Client: The target is a nitroreductase family deazaflavin-dependent oxidoreductase from Actinomycetes.

Target sequence: MIAIHRRTGDRVAGMDLLYLTTVGARTGRERVSPMARFADGDGAWLVVASNNGSDKHPAWYHNLRAHPDQLSFEVGGKRVPARAEELAGAEREAAMQRITASQPRFGQYVRKTARTLPVIRLTAR

Starting minibinder: SEQARYLKRLFRLIAKGKPSHAPEIAELLRKLGLGHIKAADVLKNPPEYVFEIQSEIQENNAD

Predicted structure:
Amino acid sequence: MIAIHRRTGDRVAGMDLLYLTTVGARTGRERVSPMARFADGDGAWLVVASNNGSDKHPAWYHNLRAHPDQLSFEVGGKRVPARAEELAGAEREAAMQRITASQPRFGQYVRKTARTLPVIRLTAR
Amino acid sequence: SEQARYLKRLFRLIAKGKPSHAPEIAELLRKLGLGHIKAADVLKNPPEYVFEIQSEIQENNAD
């Protein structure tokens, strides 16, 4: 039996991380963005385009919208091609409430900006 | 990619939280275009700087 060495770096400062690869909206270059991940069942992950409560969306959100067919994410050292779905309405709100309960700083981000923070569901394709 | 490798190593070192890793943390920050962030500050307050690093990487990726 081959032992697979568990990669460190996924959990930092009390957060579980995911590494999202997007293609730059203007350059076409691959860009890797670390972010907190939240389980959404059936191998799906939620991520928030919070940008620390900034009034501007993070670059990865713009890249994802420009090139939605060229996404991948890495969890536990395994990188997989990905599908992204932006949650809307009541589903987004419920997800954001669960996320804020898990990581209260996201509530601080919500209060810091008038921008509605996009919540993205990532699944392996 | 080299950027992904640097980020993963950086967060792994931050998670360990050892002051002896400050020189390598500083080098990784510089390689990521984040040389203005001091390794000592990251080690003093990892949660805040994990989010700050995330935000800075997102801004650098906005092209």

Consultant: The structures and binding effects described here, however plausible, are computed rather than measured.

Client: Are the binder mutations A15Y and V50M likely to make it stickier toward the target?

Consultant: No, it is predicted to be far less sticky, so the start remains the working design. Binder A15 and V50 both rest against target V12, and V50 also meets target M15. The variant has no reliable bound structure. Larger side chains may crowd this hydrophobic patch, though either mutation could be responsible.

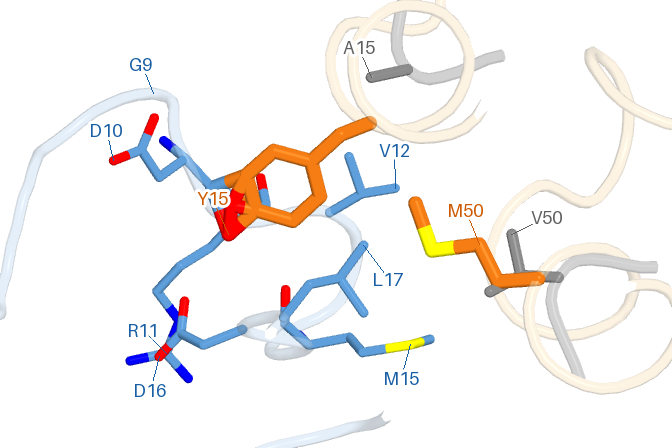
A15Y and V50M near target V12, M15 and L17, with old side chains gray, new ones orange and target residues blue. Only one of the repeated predictions is pictured each time, with dashes for its possible hydrogen bonds; the text goes by what most predictions agree on, which may be fewer bonds.

Client: Is the design with Q58M and E59Y predicted to be the better binder?

Consultant: No, it is predicted worse and is set aside. Binder Q58 sits against target P58 and W60, which methionine only grazes. Binder E59 brushes target N51, while tyrosine finds no lasting partner. A looser fit along this part of the binder's fourth helix may explain the decline.

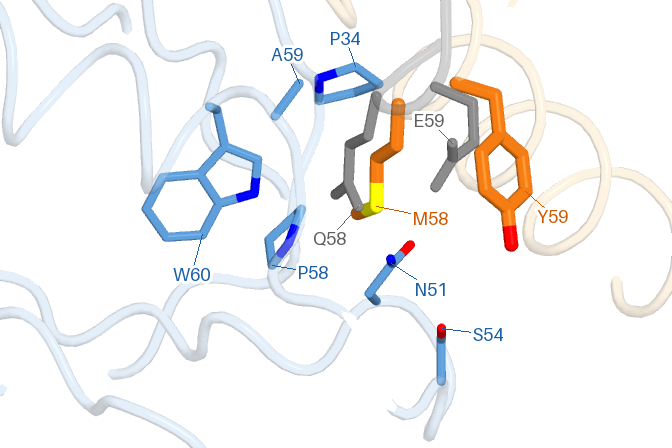
Q58M and E59Y with target N51, P58 and W60.

Client: Does D63P bring about stronger binding than that of the working design?

Consultant: Yes, much stronger binding is predicted, and D63P is carried forward. At the binder's tail, aspartate hydrogen-bonds with target R26 and T27 and forms a salt bridge with target R31. Proline gives up the salt bridge but bonds backbone to backbone with target T27 and leans on target A59.

Nearby, binder S55 settles against target N52, binder A62 bonds through its backbone to target R31, and binder Q58 replaces Q54 in bonding to the backbone of target P34. Proline's rigidity may help reseat this whole end.

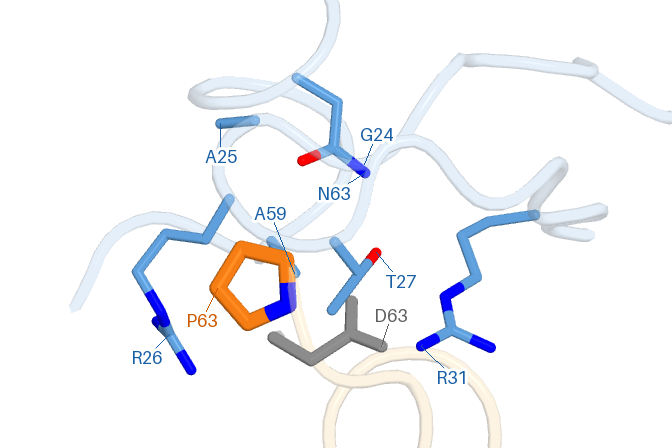
D63P with target R26, T27, R31 and A59.

Client: Does adding L7Q, R12A and F51P hurt binding?

Consultant: No, it is predicted to help, and all three join the working design. In the binder's first helix, Q7 keeps leucine's contact with target P34 and adds packing and a backbone hydrogen bond at target V32. Binder position 12 has no stable contact before or after. Binder P51 still meets target M15 and R105 but loses target F106, Y109 and the bond to N52, while binder V50 gains target A13. The new bond may offset the losses, but no mutation is isolated.

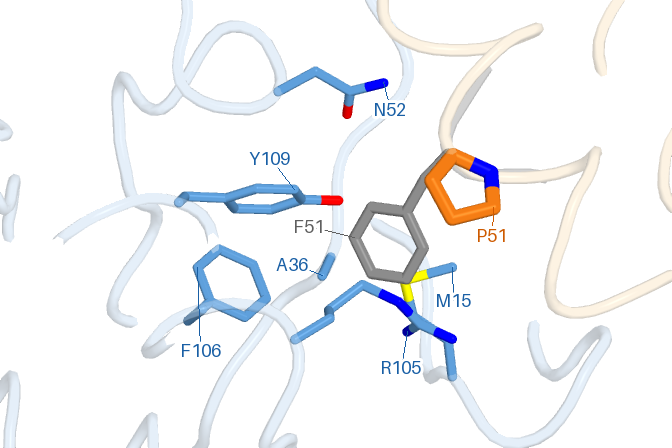
F51P with target M15, R105, F106 and Y109.

Client: Relative to the working design, would K8L be expected to raise or lower binding?

Consultant: Lower it sharply, by prediction, so K8 stays. This binder lysine lies against target Y19 and forms a salt bridge with target E74. Leucine yields no trustworthy complex, plausibly because it offers hydrocarbon without the complementary charge.

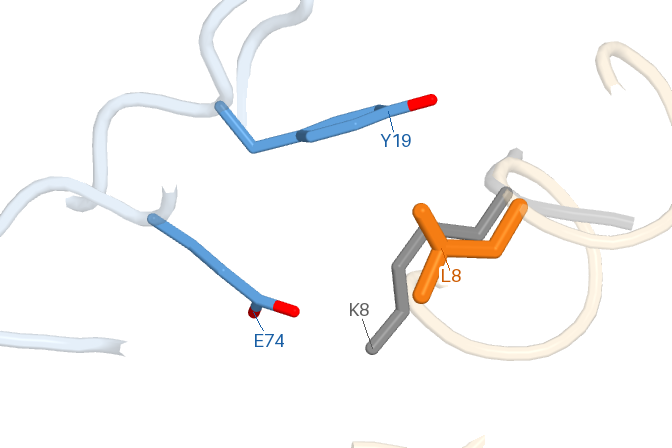
K8L laid onto the earlier design's pose, beside target Y19 and E74.

Client: Tell me whether the design with K8S, E59R and N61E loses or gains affinity.

Consultant: It loses a great deal of predicted affinity and is dropped. Binder K8 again gives up the charge that pairs with target E74. Binder N61 normally touches target R31 and bonds to the backbone of target V32, whereas binder E59 only skims target N51. Losing the lysine might suffice, but with no dependable structure the effects cannot be separated.

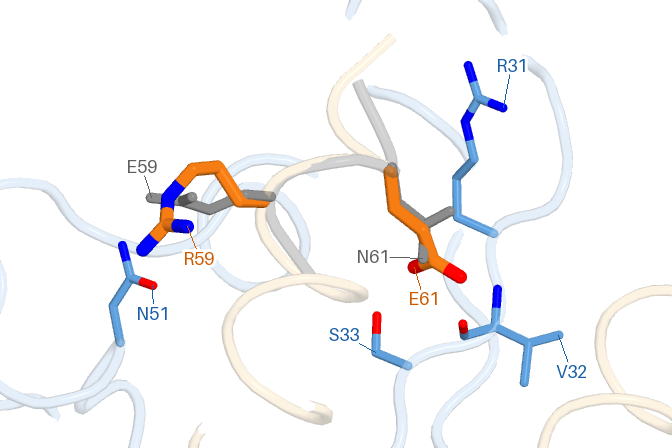
N61E and E59R laid onto the earlier design's pose, near target R31, V32, S33 and N51.

Client: Is A15F likely to make the binder stickier?

Consultant: No, it is predicted far less sticky, with no convincing placement, so alanine stays. Binder A15 sets only a methyl group against target V12. Together with the earlier tyrosine design, this lone mutation suggests there is no room for an aromatic ring.

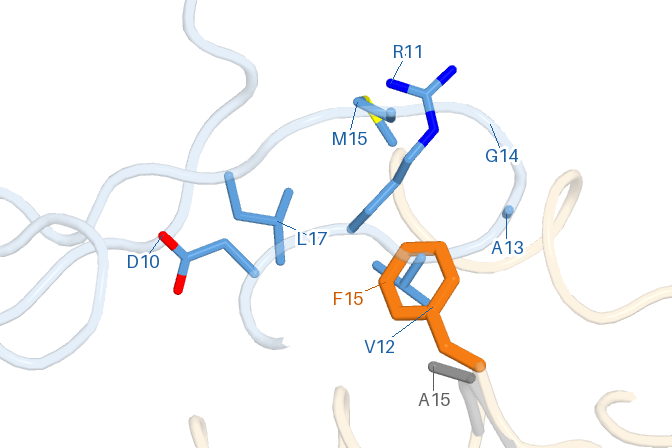
A15F laid onto the earlier design's pose, near target R11, V12 and A13.

Client: Is the E52N design predicted to be the better binder?

Consultant: No, it is predicted far worse and is not kept. The binder's E52 makes only glancing contact with the target's N52, yet the variant cannot be placed with confidence. The contacts do not explain this.

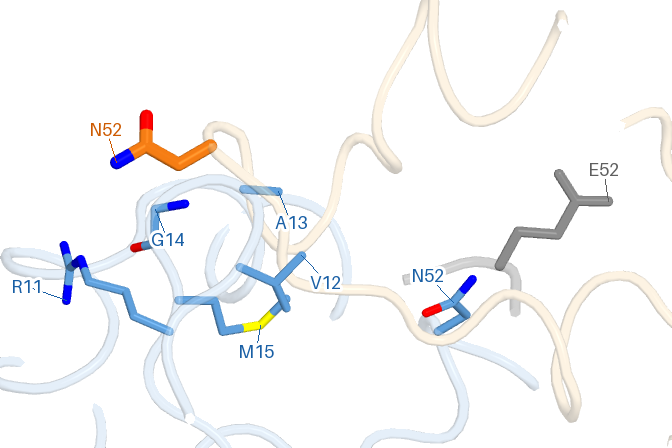
Binder E52N laid onto the earlier design's pose, with target M15 and N52.

Client: Do F11M and Q54N bring about stronger binding?

Consultant: No, modelled binding weakens greatly, and both are discarded. Binder F11 nestles among target V12, L17, Y19 and P34, and binder Q54 also touches that proline. No credible complex emerges. Flexible methionine may fill the patch less well than a flat ring, and asparagine may be too short.

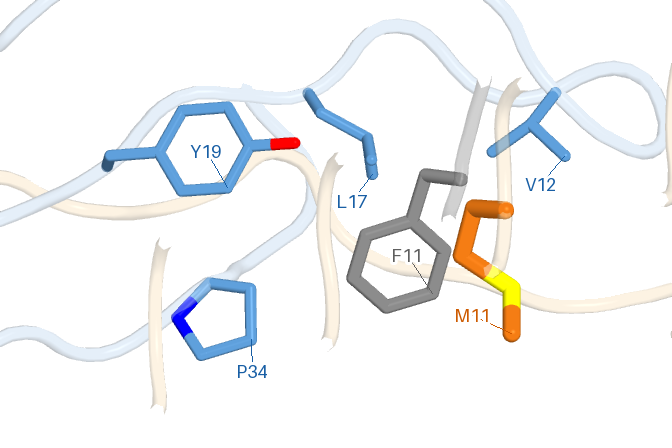
F11M laid onto the earlier design's pose, among target V12, L17, Y19 and P34.

Client: Do P47E, V50F and N61D hurt binding?

Consultant: Yes, they are predicted to hurt it badly, and the working design stands. Binder P47 rests on target A13, binder V50 on target V12, A13 and M15, and binder N61 along target R31 and V32. The variant's position is uncertain. Charge and bulk beside a close hydrophobic fit are plausible causes, though N61D could contribute.

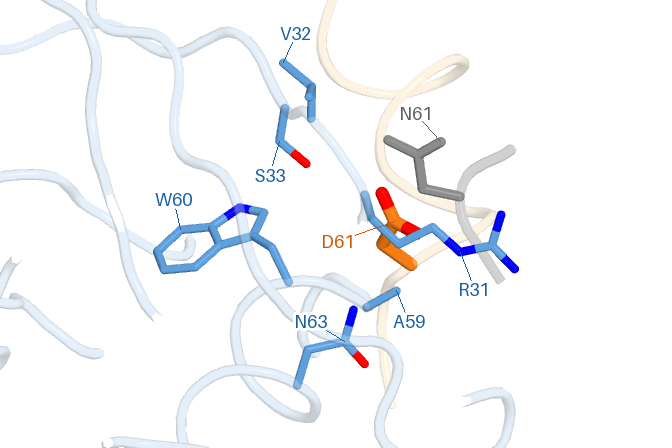
N61D laid onto the earlier design's pose, beside target R31, V32 and S33.

Client: Would Q54I with P63D be expected to raise or lower binding?

Consultant: The prediction is that they raise it, and this becomes the working design. Binder I54 meets target P34 as glutamine does, but its hydrocarbon side chain may suit the proline ring better. Binder D63 recovers the salt bridge with target R31, bonds to target T27 and touches target G24, while binder A62 loses its bond to target R31. Since the earlier design favors proline at 63, isoleucine is a tempting explanation, but it is not tested alone.

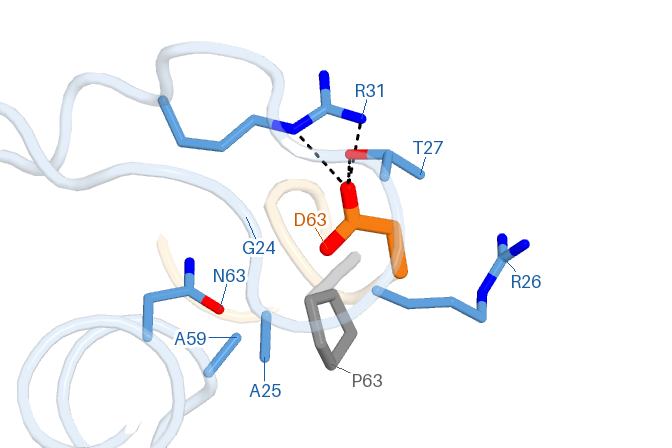
P63D with target G24, T27 and R31.

Client: Does the D63I design lose or gain affinity relative to the working design?

Consultant: Neither gain nor loss is predicted, so D63 stays. Isoleucine exchanges the polar links to target T27 and R31 for packing against target R26, A59 and N63. The binder's tail seems able to settle in more than one way.

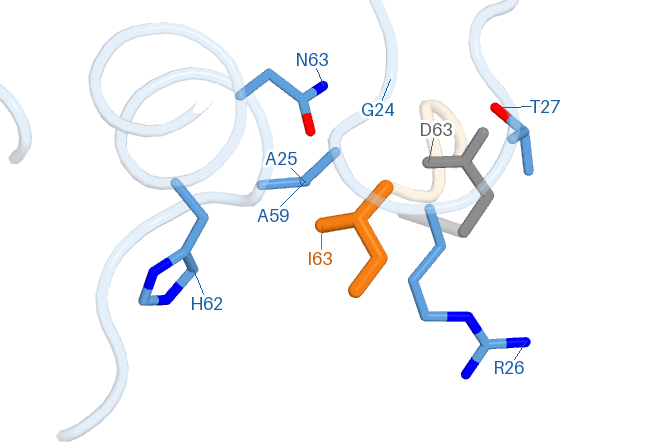
Binder D63I with target R26, T27, A59 and N63.

Client: On the present working design, is E52N likely to make the binder stickier?

Consultant: No, predicted binding is about unchanged, and E52 stays. The new asparagine hydrogen-bonds to the target's N52, which glutamate hardly reaches. Binder Q3 gains bonds to the backbone of target E30 and V32, while binder A4 slips off that valine. The same mutation is very costly in the design with Q54 and P63, so its effect appears to depend on the surrounding sequence.

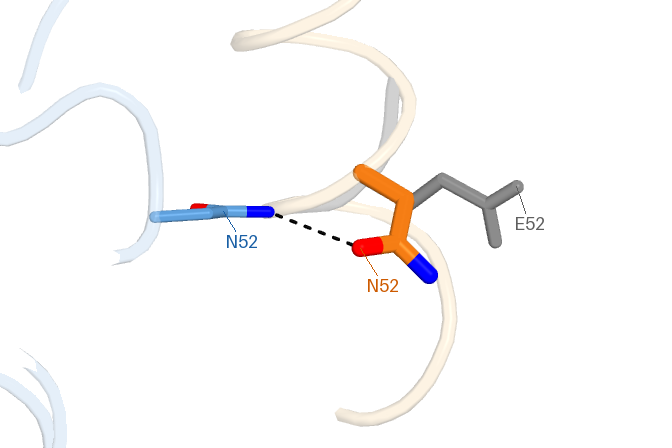
Binder E52N beside target N52.

Client: Is the design with A15G, P51F and E59N predicted to be the better binder?

Consultant: No, it is predicted worse and is left behind. Without alanine's methyl group, binder G15 scarcely reaches target V12. Binder F51 keeps target M15 and R105 but lacks the backbone bond that P51 now makes to target N52. Binder N59 bonds to target N51, as E59 now does. Binder Q3 again engages target E30 and V32, but binder V50 loses target M15. Thinner hydrophobic packing may be the cost.

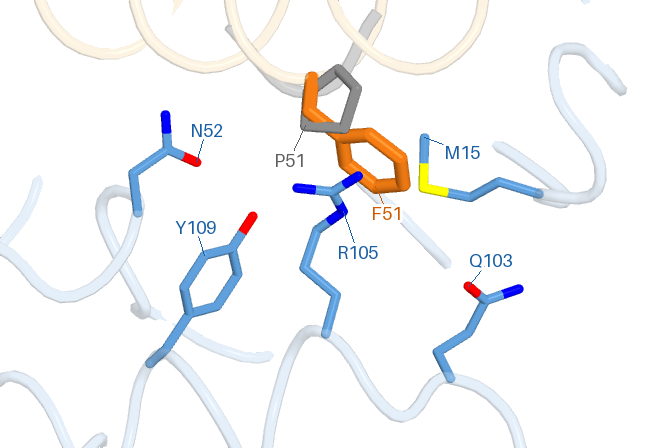
P51F with target M15, N52 and R105.

Client: Do Q7M and Q58H bring about stronger binding?

Consultant: No, computed binding roughly matches the working design, which is retained. Binder M7 lies against target V32 and P34 without glutamine's hydrogen bond. Binder H58 keeps the bond to the backbone of target P34 and contacts target S33, P58 and W60, though it no longer bonds to the tryptophan. Binder K8 also loses its packing against target E74. The added packing may balance these losses.

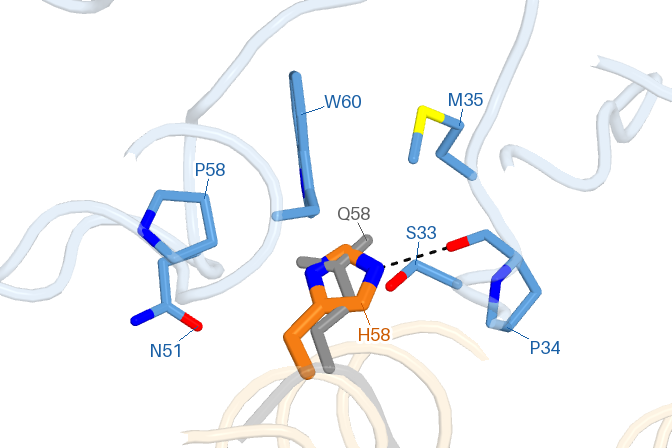
Q58H with target S33, P34, P58 and W60.

Client: Does F11R hurt binding?

Consultant: Yes, it is predicted to hurt severely, so F11 stays. No reliable complex is found. Arginine would put a charge where the ring sits among target V12, L17, Y19 and P34, and this largely nonpolar patch probably cannot repay the cost of stripping away its water.

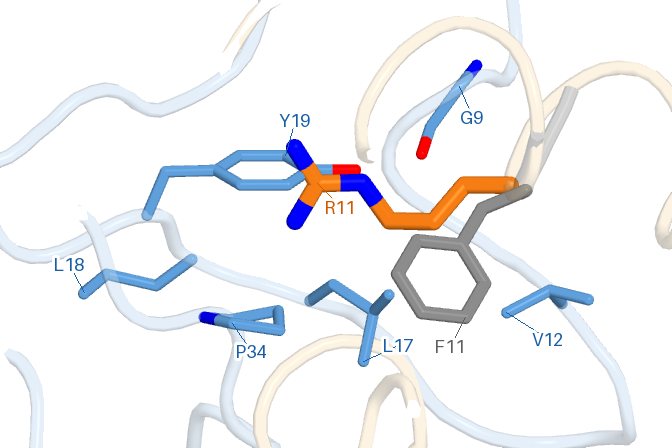
F11R laid onto the earlier design's pose, among target V12, L17, Y19 and P34.

Client: Would F11W, P51A and I54T be expected to raise or lower binding?

Consultant: They are expected to lower it greatly, and none is kept. Binder W11 retains phenylalanine's partners and adds a hydrogen bond to target Y19. However, binder A51 loses target M15, and binder T54 offers target P34 a smaller, more polar surface. Binder A4, K8 and A15 lose their packing on target V32, E74 and V12, respectively. The larger ring may displace the first helix, although the other mutations could share the blame.

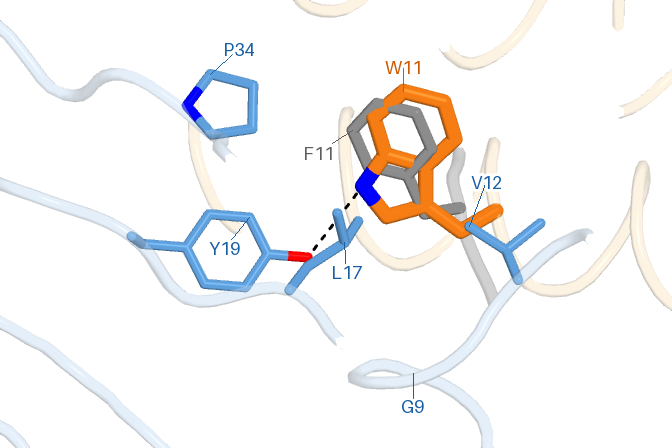
F11W with target V12, L17, Y19 and P34.

Client: Tell me whether the design with Q7H, K16R and Q58S loses or gains affinity.

Consultant: It loses predicted affinity and is not adopted. Binder H7 touches target Y19 and V32 but lacks glutamine's bond to the valine's backbone. Binder position 16 has no lasting contact either way. Binder S58 bonds to the backbone of target A59 instead of engaging target P34 and W60, so serine may be too short to bridge them.

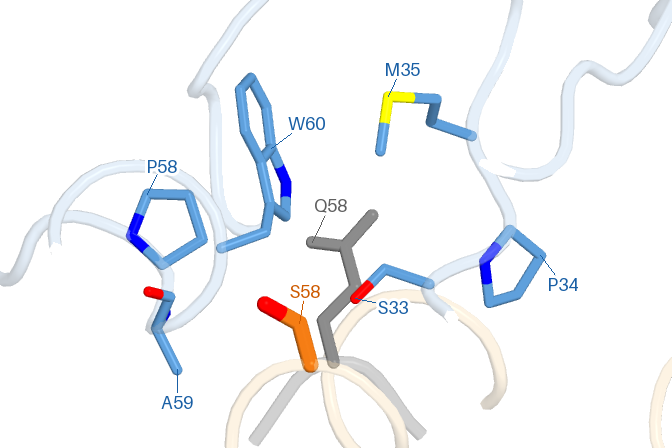
Q58S with target P34, A59 and W60.

Client: Are Q58F and N61L likely to make the binder stickier?

Consultant: No, it is predicted less sticky, and the working design holds. Binder F58 covers target S33, P34, P58 and W60 without glutamine's hydrogen bonds. Binder L61 still touches target R31 but loses the bonds to target V32 and S33. Packing alone seems a poor substitute along this polar strand edge.

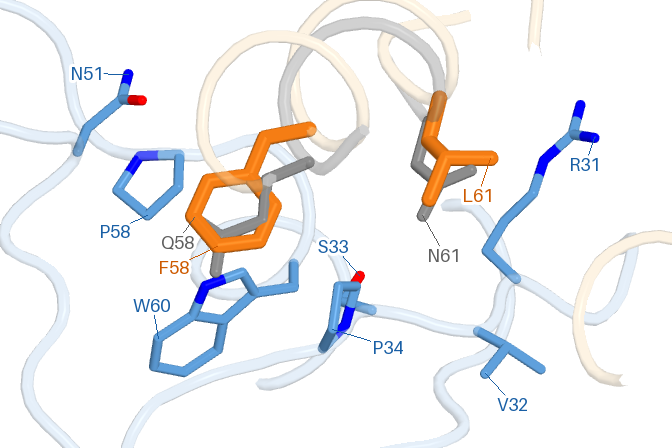
Q58F and N61L with target R31, V32, S33, P34 and W60.

Client: Which design is best overall?

Consultant: The one carrying L7Q, R12A, F51P and Q54I, with position 63 back at aspartate. It is predicted to bind far better than the start, and its interface is modelled with confidence.

Its sequence is: SEQARYQKRLFALIAKGKPSHAPEIAELLRKLGLGHIKAADVLKNPPEYVPEIISEIQENNAD

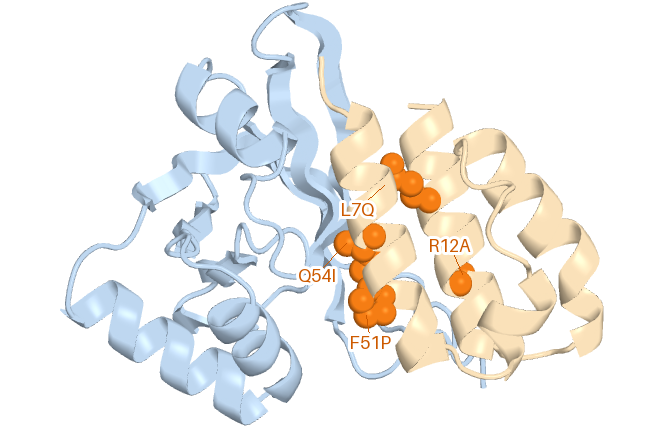
The final complex, with the target pale blue, the binder pale orange and side chains that differ from the start as orange spheres.

Client: What does this target want from a binder?

Consultant: On the binder's first helix, the predictions favor phenylalanine at 11 against target V12, L17, Y19 and P34, lysine at 8 opposite target E74, and a small alanine at 15. Glutamine or methionine appears acceptable at binder position 7.

On the fourth helix, they favor compact nonpolar residues: binder P47, V50 and P51 around target A13 and M15, and binder I54 on target P34. Farther along they favor hydrogen bonding to the target backbone, through glutamine or histidine at binder position 58 and asparagine at 61. These preferences come from combined mutations and are less certain. Binder position 63 accepts varied chemistry, and position 52 depends on context.

The predictions argue against aromatic bulk at binder position 15, positive charge at 11, removing the lysine at 8, and making both 58 and 61 hydrophobic.